Designing a minibinder against a bacterial (R)-specific enoyl-CoA hydratase

A proline in a surface loop is the most distinctive residue of this site on the target, a bacterial (R)-specific enoyl-CoA hydratase. The starting design, a 66-residue minibinder, met it with two helices and laid a loop against a neighbouring stretch of the target. All structures and binding changes here were predicted by a computational model, not observed in an experiment.

Target sequence: MKKIKVGETYTQDVRYTQANVDMFAKISGDNNPIHIDADYASKTPFGKPIVHGFFAGAIFSKVFGTQWPGEGTIYMFQDMAFLAPVFVENDYIAKFEVIEINEEKHRGVIKCTLEDHQGKIIITGQAKLMHKEKF

Starting binder: SPEEAALRALQEELQQQASQIFRDADRLISGAPSKADAKRHQQDYPRKMEALQAEAYKHGLYVRIT

Predicted structure:
């Protein structure tokens, strides 16, 4: 089985819809009108509804748990800075880079970003993961 | 270290500027005499934030949206 190396990268295209945001608001209880009320949002500097930061950041969890490293990943830590709003019906790229591996403990530190297609950084953070086979 | 303290102070200053850009945009949009003026201020906000973020990046720093 091939192990993940320091400097290895992964990417995932992602796009959000208002229906996605409305469902997350309902499930999470975060019904702040900035996310779900177009008239309200039109009166803010954002101009239109924005995706919940944690919902947008959930793409990191989806990638780690289902794709890379994939099944068996233990998600130990994540920080996130929200640097720009995330809008529905826009194309984003989640990017990942392995910045540190501890082979004895089977742990990795992964730099995570969400970027627009012009390379503007929207969300940035780091994850600490464990995977018995991949790290 | 004095270098780390200087970076923390710069981070705080840049974050205060980001907050001020947001508050100014909010005030200008709320007080706009027309929808066209409000929209211009909404368009200016991301440009000002992008310029500030570019300045932060020169120092290895970033600012958060407020």
């Amino acid at each position: 089985m091939k192990k993940i190396k320091v400097g290895e990268t992964y990417t995932q295209d992602v796009r959000y819809t208002q229906a996605n945001v409305d469902m997350f608001a309902k499930i999470s209880g975060d019904n702040n009108p900035i996310h779900i009320d177009a008239d309200y949002a039109s009166k803010t500097p954002f101009g239109k509804p924005i995706v919940h930061g944690f919902f947008a950041g959930a793409i990191f969890s989806k990638v780690f748990g289902t794709q890379w490293p994939g099944e068996g990943t233990i998600y130990m830590f994540q920080d996130m800075a929200f640097l720009a709003p995330v809008f529905v019906e826009n194309d984003y790229i989640a990017k990942f880079e392995v910045i540190e591996i501890n082979e004895e403990k089977h742990r990795g530190v992964i730099k995570c970003t969400l970027e627009d297609h012009q390379g503007k950084i929207i969300i940035t953070g780091q994850a600490k993961l464990m995977h018995k086979e991949k790290f | 270290s004095p270098e780390e303290a200087a970076l923390r102070a710069l981070q705080e200053e840049l974050q205060q500027q980001a907050s001020q850009i947001f508050r100014d945009a909010d005030r200008l949009i709320s007080g706009a005499p027309s929808k066209a003026d409000a929209k211009r201020h909404q368009q200016d906000y991301p440009r000002k934030m992008e310029a500030l973020q570019a300045e932060a990046y020169k120092h290895g720093l970033y600012v958060r949206i407020t």

Step 1 was F22I in the binder's first helix, where the phenylalanine rested against target P45 and F46. Under this edit, the interface was predicted to become far weaker than in the starting design. The variant had no reliable pose, suggesting that a short, branched side chain could not replace the broad aromatic face. F22 stayed.

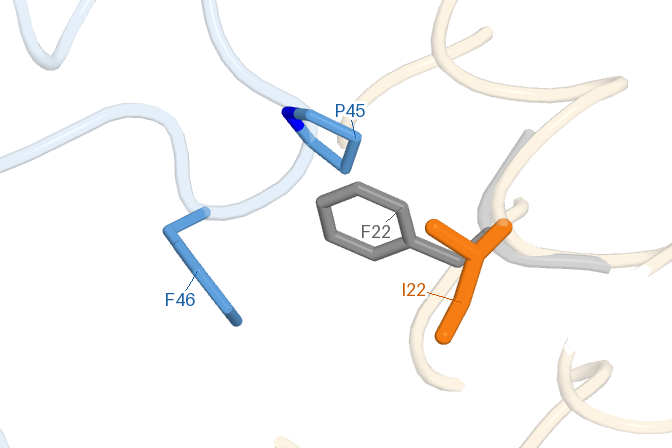
F22I overlaid on the earlier pose, with the old side chain gray, the new one orange and target P45 and F46 blue. These views use one predicted model apiece and draw its polar contacts as dashes; only those that persist from model to model count as bonds in the text.

Step 2 was Q42L in the second helix, where the glutamine hydrogen-bonded to the backbone of target S42 and T44. The variant was modelled as binding far worse, and could not be placed with confidence. Leucine has no polar group on its side chain, so losing those bonds was the likely cause.

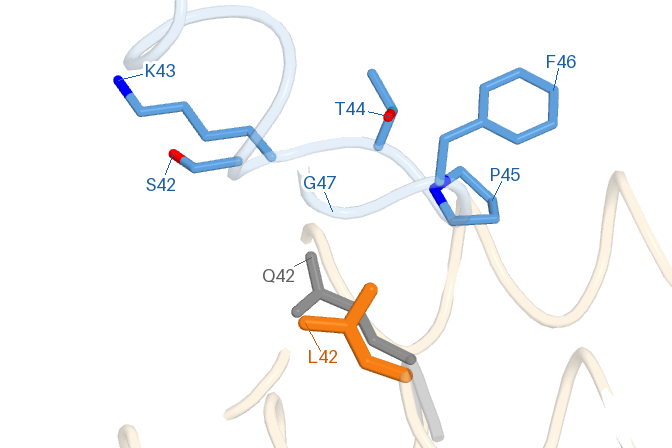
Q42L overlaid on the earlier pose, beside target S42 through G47.

Step 3, I29V, shortened a first-helix residue that touched target P45. Once it was introduced, the predicted interaction strengthened. The valine lay against target K43 instead, while binder Q42 gained contact with target P45 and G47. The smaller side chain may have let the target loop settle closer. V29 was carried forward.

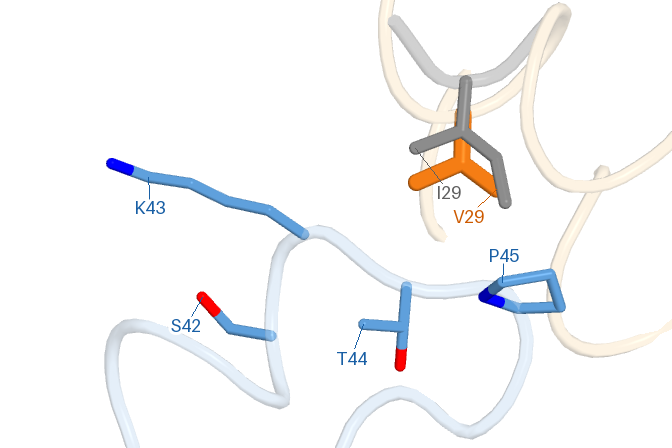
I29V beside target S42, K43, T44 and P45.

Step 4 was E50D in the second helix, where the glutamate leaned on target K120 and formed a salt bridge with it. After this edit, the binder was predicted to bind tighter. Aspartate kept the salt bridge without the packing, perhaps pairing the charges with less flexibility to give up. D50 joined the best design so far.

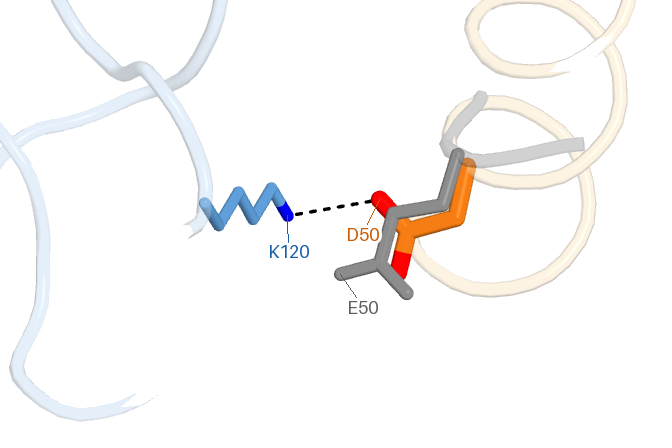
E50D beside target K120.

Step 5, V29T, changed the binder valine, which by then touched target K43 and T44. Binding was expected to decrease sharply relative to the best design so far, and no dependable pose emerged. Threonine has nearly the shape of valine but swaps a methyl for a hydroxyl, so the position probably needed nonpolar character.

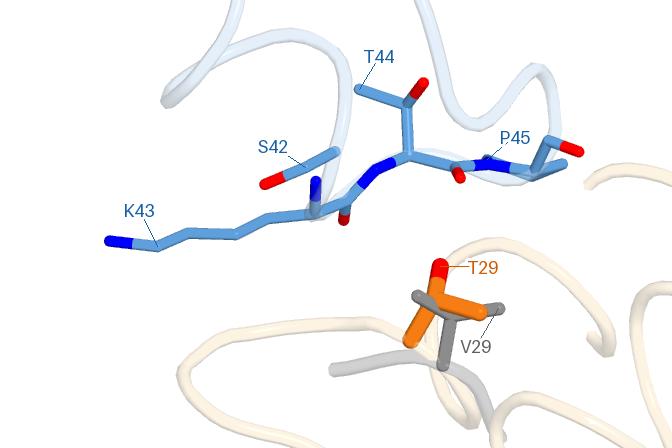
V29T overlaid on the earlier pose, near target S42 through P45.

Step 6 was Q42M, replacing the binder glutamine that bonded to the backbone of target S42 and T44 and lay against P45 and G47. The computed verdict was much worse binding, with no convincing placement. Methionine offers similar length and flexibility, which pointed to the missing amide as the problem.

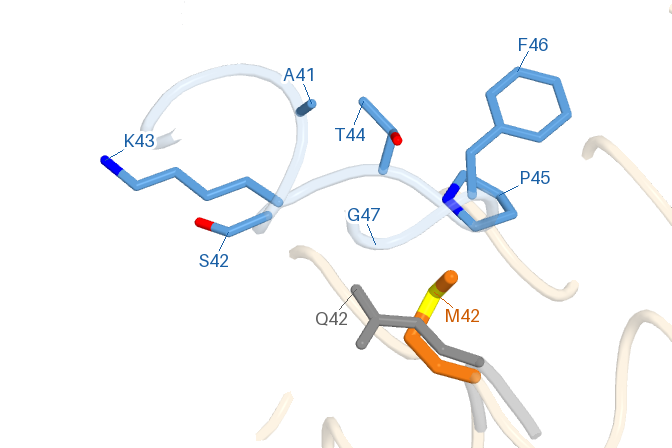
Q42M overlaid on the earlier pose, along target A41 through G47.

Step 7, V29Y, put an aromatic ring where the binder valine met target K43 and T44. Under this edit, the modelled interface became far weaker, and the pose was uncertain. Tyrosine was probably too bulky for a spot so close to the target loop.

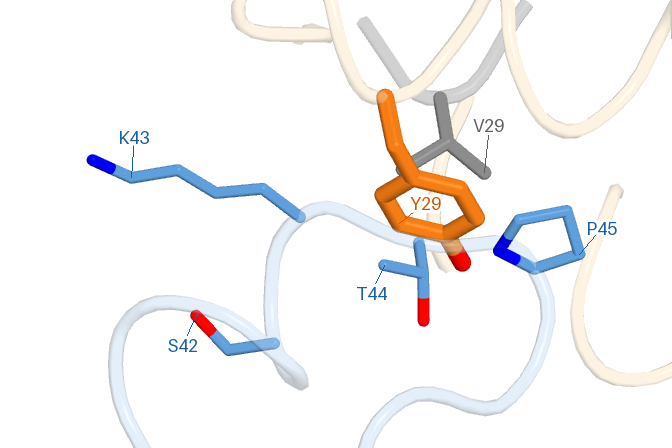
V29Y overlaid on the earlier pose, next to target S42 through P45.

Step 8 combined S30T in the first helix with R64M in the binder's loop. The serine had only grazed target K43, and the arginine had brushed A81, F82 and L83. This variant was predicted to bind about the same. T30 remained marginal and M64 settled against target A81, a contact that brought no evident gain for the pair. Neither edit was kept.

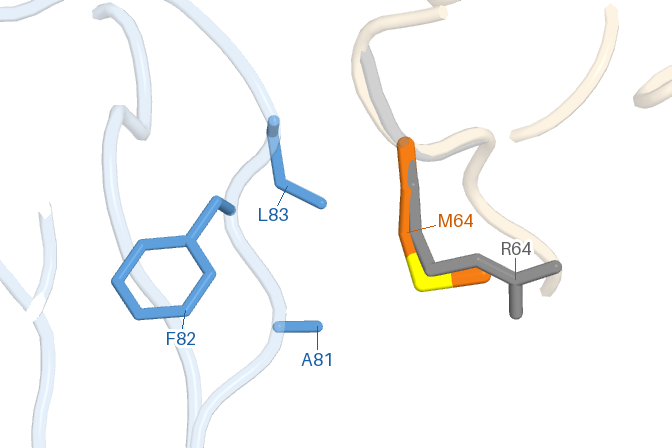
R64M beside target A81, F82 and L83.

Step 9 paired D26M with Q42N. Binder D26, in the first helix, touched target P45, while Q42 held the backbone of S42 and T44. Once both were introduced, the predicted interaction weakened greatly, leaving no trustworthy pose. A shorter amide may have failed to reach the same partners, but this step could not separate the two edits.

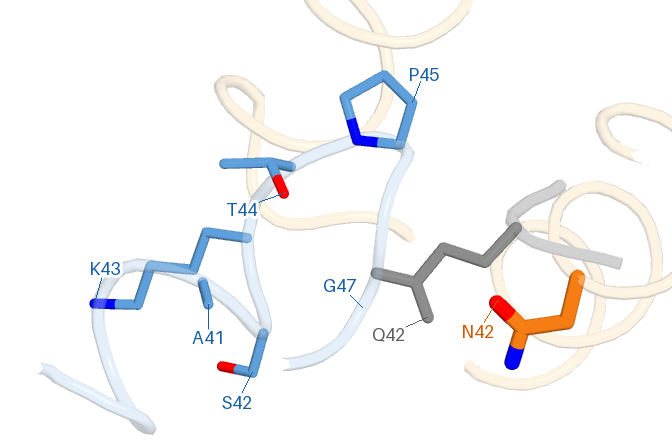
Q42N overlaid on the earlier pose, with target A41 through P45 and G47.

Step 10 combined S30Q with Y62E. Binder S30 barely reached target K43, while Y62, in the binder's loop, covered target A81, L83 and T124. After these edits, the model favored tighter binding. Q30 hydrogen-bonded to the backbone of K43, and E62 touched only L83. The new bond may have outweighed the lost packing, though neither edit was tested alone. Both were carried forward.

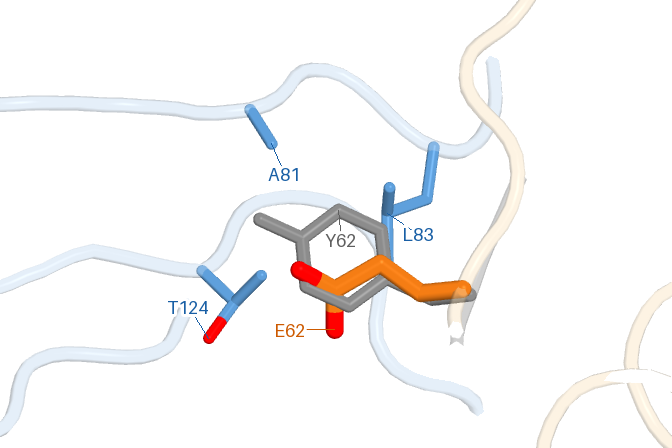
Y62E beside target A81, L83 and T124.

Step 11, V29I, restored the starting residue where the binder valine rested on target K43. Binding was expected to decrease relative to the best design so far. Isoleucine touched both K43 and P45, so extra contact did not mean a better fit. As step 3 suggested, its additional carbon may have crowded the loop.

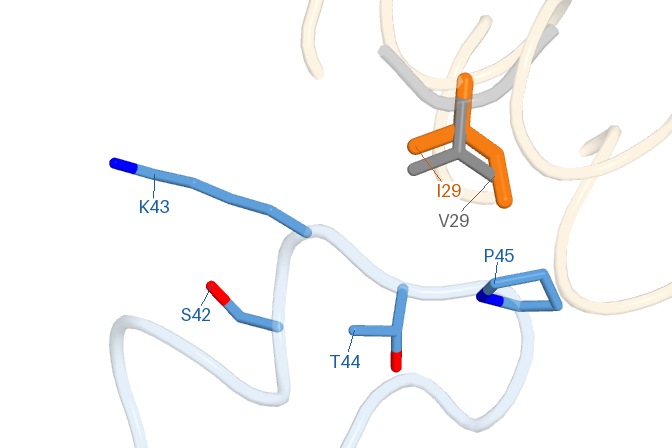
V29I beside target S42 through P45.

Step 12 was A25K in the first helix, where the alanine sat against target P45. The predicted verdict was a large loss of binding, and the binder had no well-defined placement. A long, charged lysine probably could not fit where a methyl group had met the proline ring.

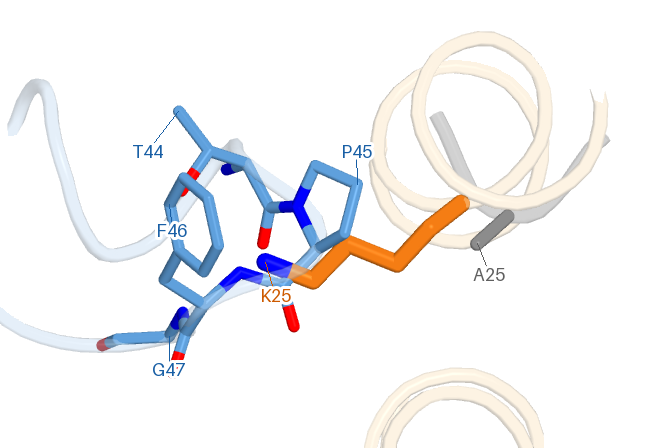
A25K overlaid on the earlier pose, near target T44 through G47.

Step 13, Q42V, replaced the binder glutamine, still bonded to target S42 and T44 and in contact with P45 and G47. Under this edit, the interface was computed to become far weaker, with no reliable pose. Valine lacks both the reach and the amide, presumably leaving the target backbone without its partner.

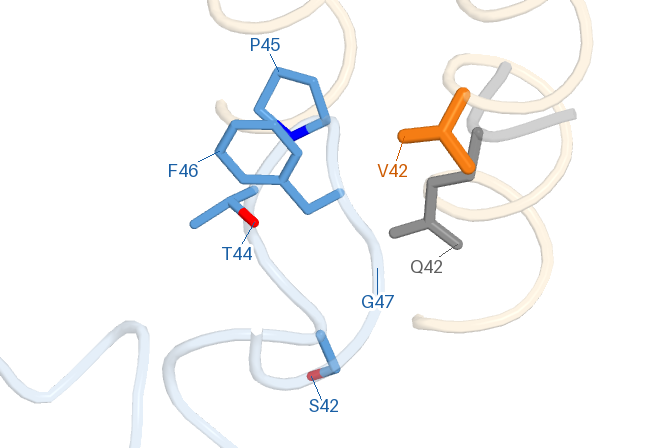
Q42V with target S42, T44, P45, F46 and G47.

Step 14 was Q53S in the second helix, where the glutamine only skimmed target L83. The variant was predicted to bind worse. Serine made no lasting contact with the target, but so small a change in contacts hardly explained the result. Its lower preference for helices may have contributed.

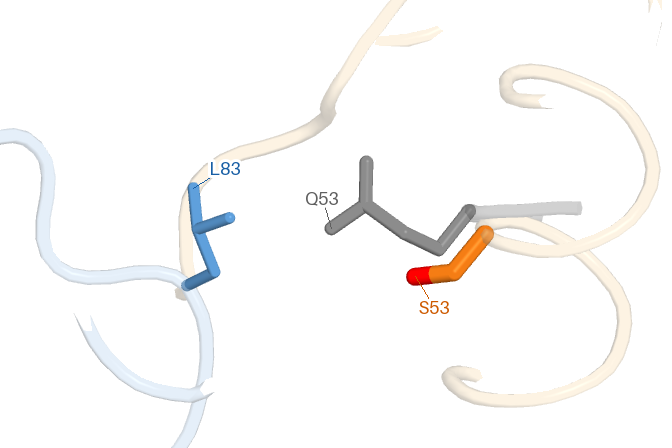
Q53S beside target L83.

Step 15 was I65P in the binder's loop. The isoleucine nestled against target F46, F82, L83 and A84, and its backbone hydrogen-bonded to that of F82. Once proline was introduced, the modelled interaction weakened. Only the contact with L83 remained. Proline lacks a backbone NH and restricts the chain's shape, which likely cost both the bond and the packing.

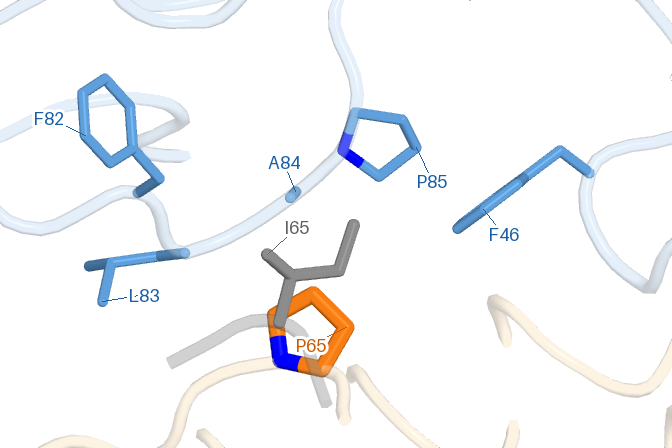
I65P with target F46 and F82 through P85.

Step 16, Q30F, changed the binder glutamine that bonded to the backbone of target K43. After this edit, the binder was predicted to hold more loosely. Phenylalanine only brushed K43 and could not make that bond, supporting the idea that Q30 had contributed in step 10.

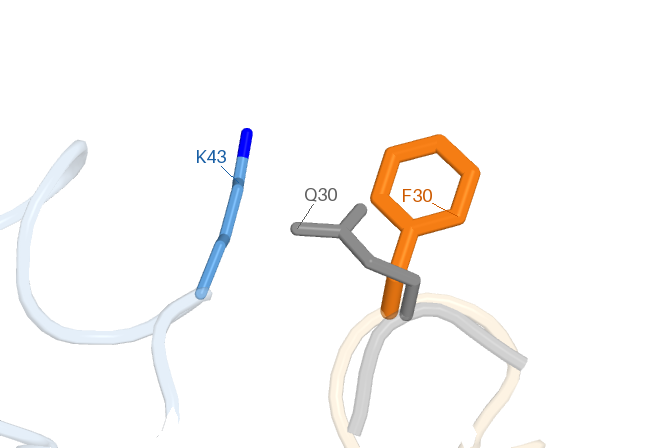
Q30F beside target K43.

Step 17 tried Q42N alone, shortening the binder side chain that bonded to target S42 and T44 and touched P45 and G47. Binding was expected to fall far below that of the best design so far. Asparagine bonded to the backbone of T44 and P45 and touched G47, but lost the bond to S42 and the packing on P45. An amide apparently needed glutamine's reach to serve here.

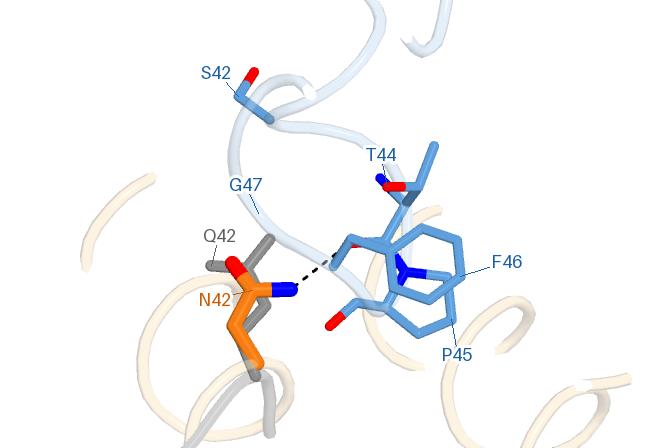
Q42N with target S42 and T44 through G47.

Step 18 paired D26E with I65L. Binder D26 lay against target P45, and I65 met F46, F82, L83 and A84 while bonding to the F82 backbone. The computed verdict was roughly steady binding. E26 still touched P45, and L65 kept the backbone bond and most of the packing, though not that on F82. Binder Q30 also lost its bond to target K43. These conservative swaps seemed tolerable together, but were not kept.

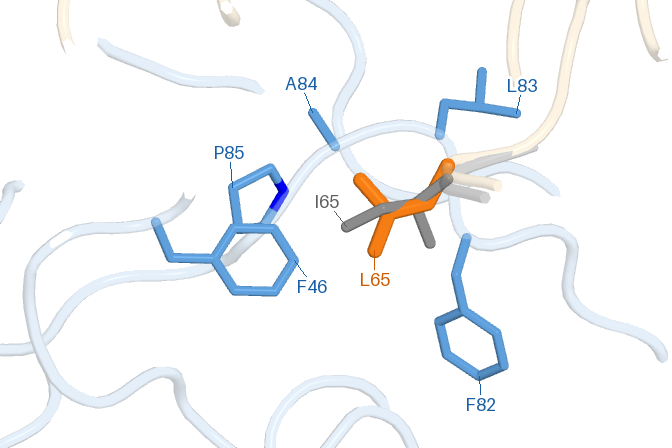
I65L with target F46 and F82 through P85.

The best design overall came from step 10 and carried I29V, S30Q, E50D and Y62E. It was predicted to bind far better than the start, with a confidently modelled interface.

Final binder: SPEEAALRALQEELQQQASQIFRDADRLVQGAPSKADAKRHQQDYPRKMDALQAEAYKHGLEVRIT

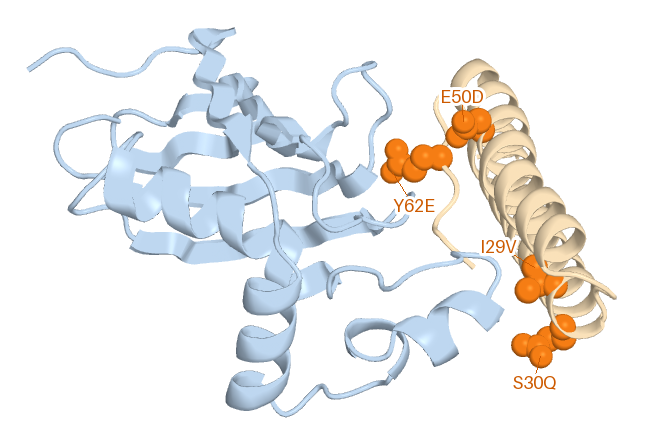
The final complex, with the target pale blue, the binder pale orange and side chains that differ from the start as orange spheres.

Taken together, the predictions favored a binder that surrounded target P45 and F46 and hydrogen-bonded to the nearby backbone. On the binder, that meant an aromatic ring at 22, a small side chain at 25 and valine at 29, with D26 and the unvaried Y45 completing the packing. Glutamine at 42 was strongly preferred to every replacement tried, and glutamine at 30 offered a further backbone bond.

Elsewhere, the predictions favored aspartate at binder 50 opposite target K120, glutamine over serine at 53, and an aliphatic residue at 65 with its backbone free to pair with target F82. Position 62 did not need a ring, at least alongside Q30. The choices to avoid were a nonpolar or shorter side chain at 42, isoleucine at 22, lysine at 25, added bulk or polarity at 29, phenylalanine at 30 and proline at 65.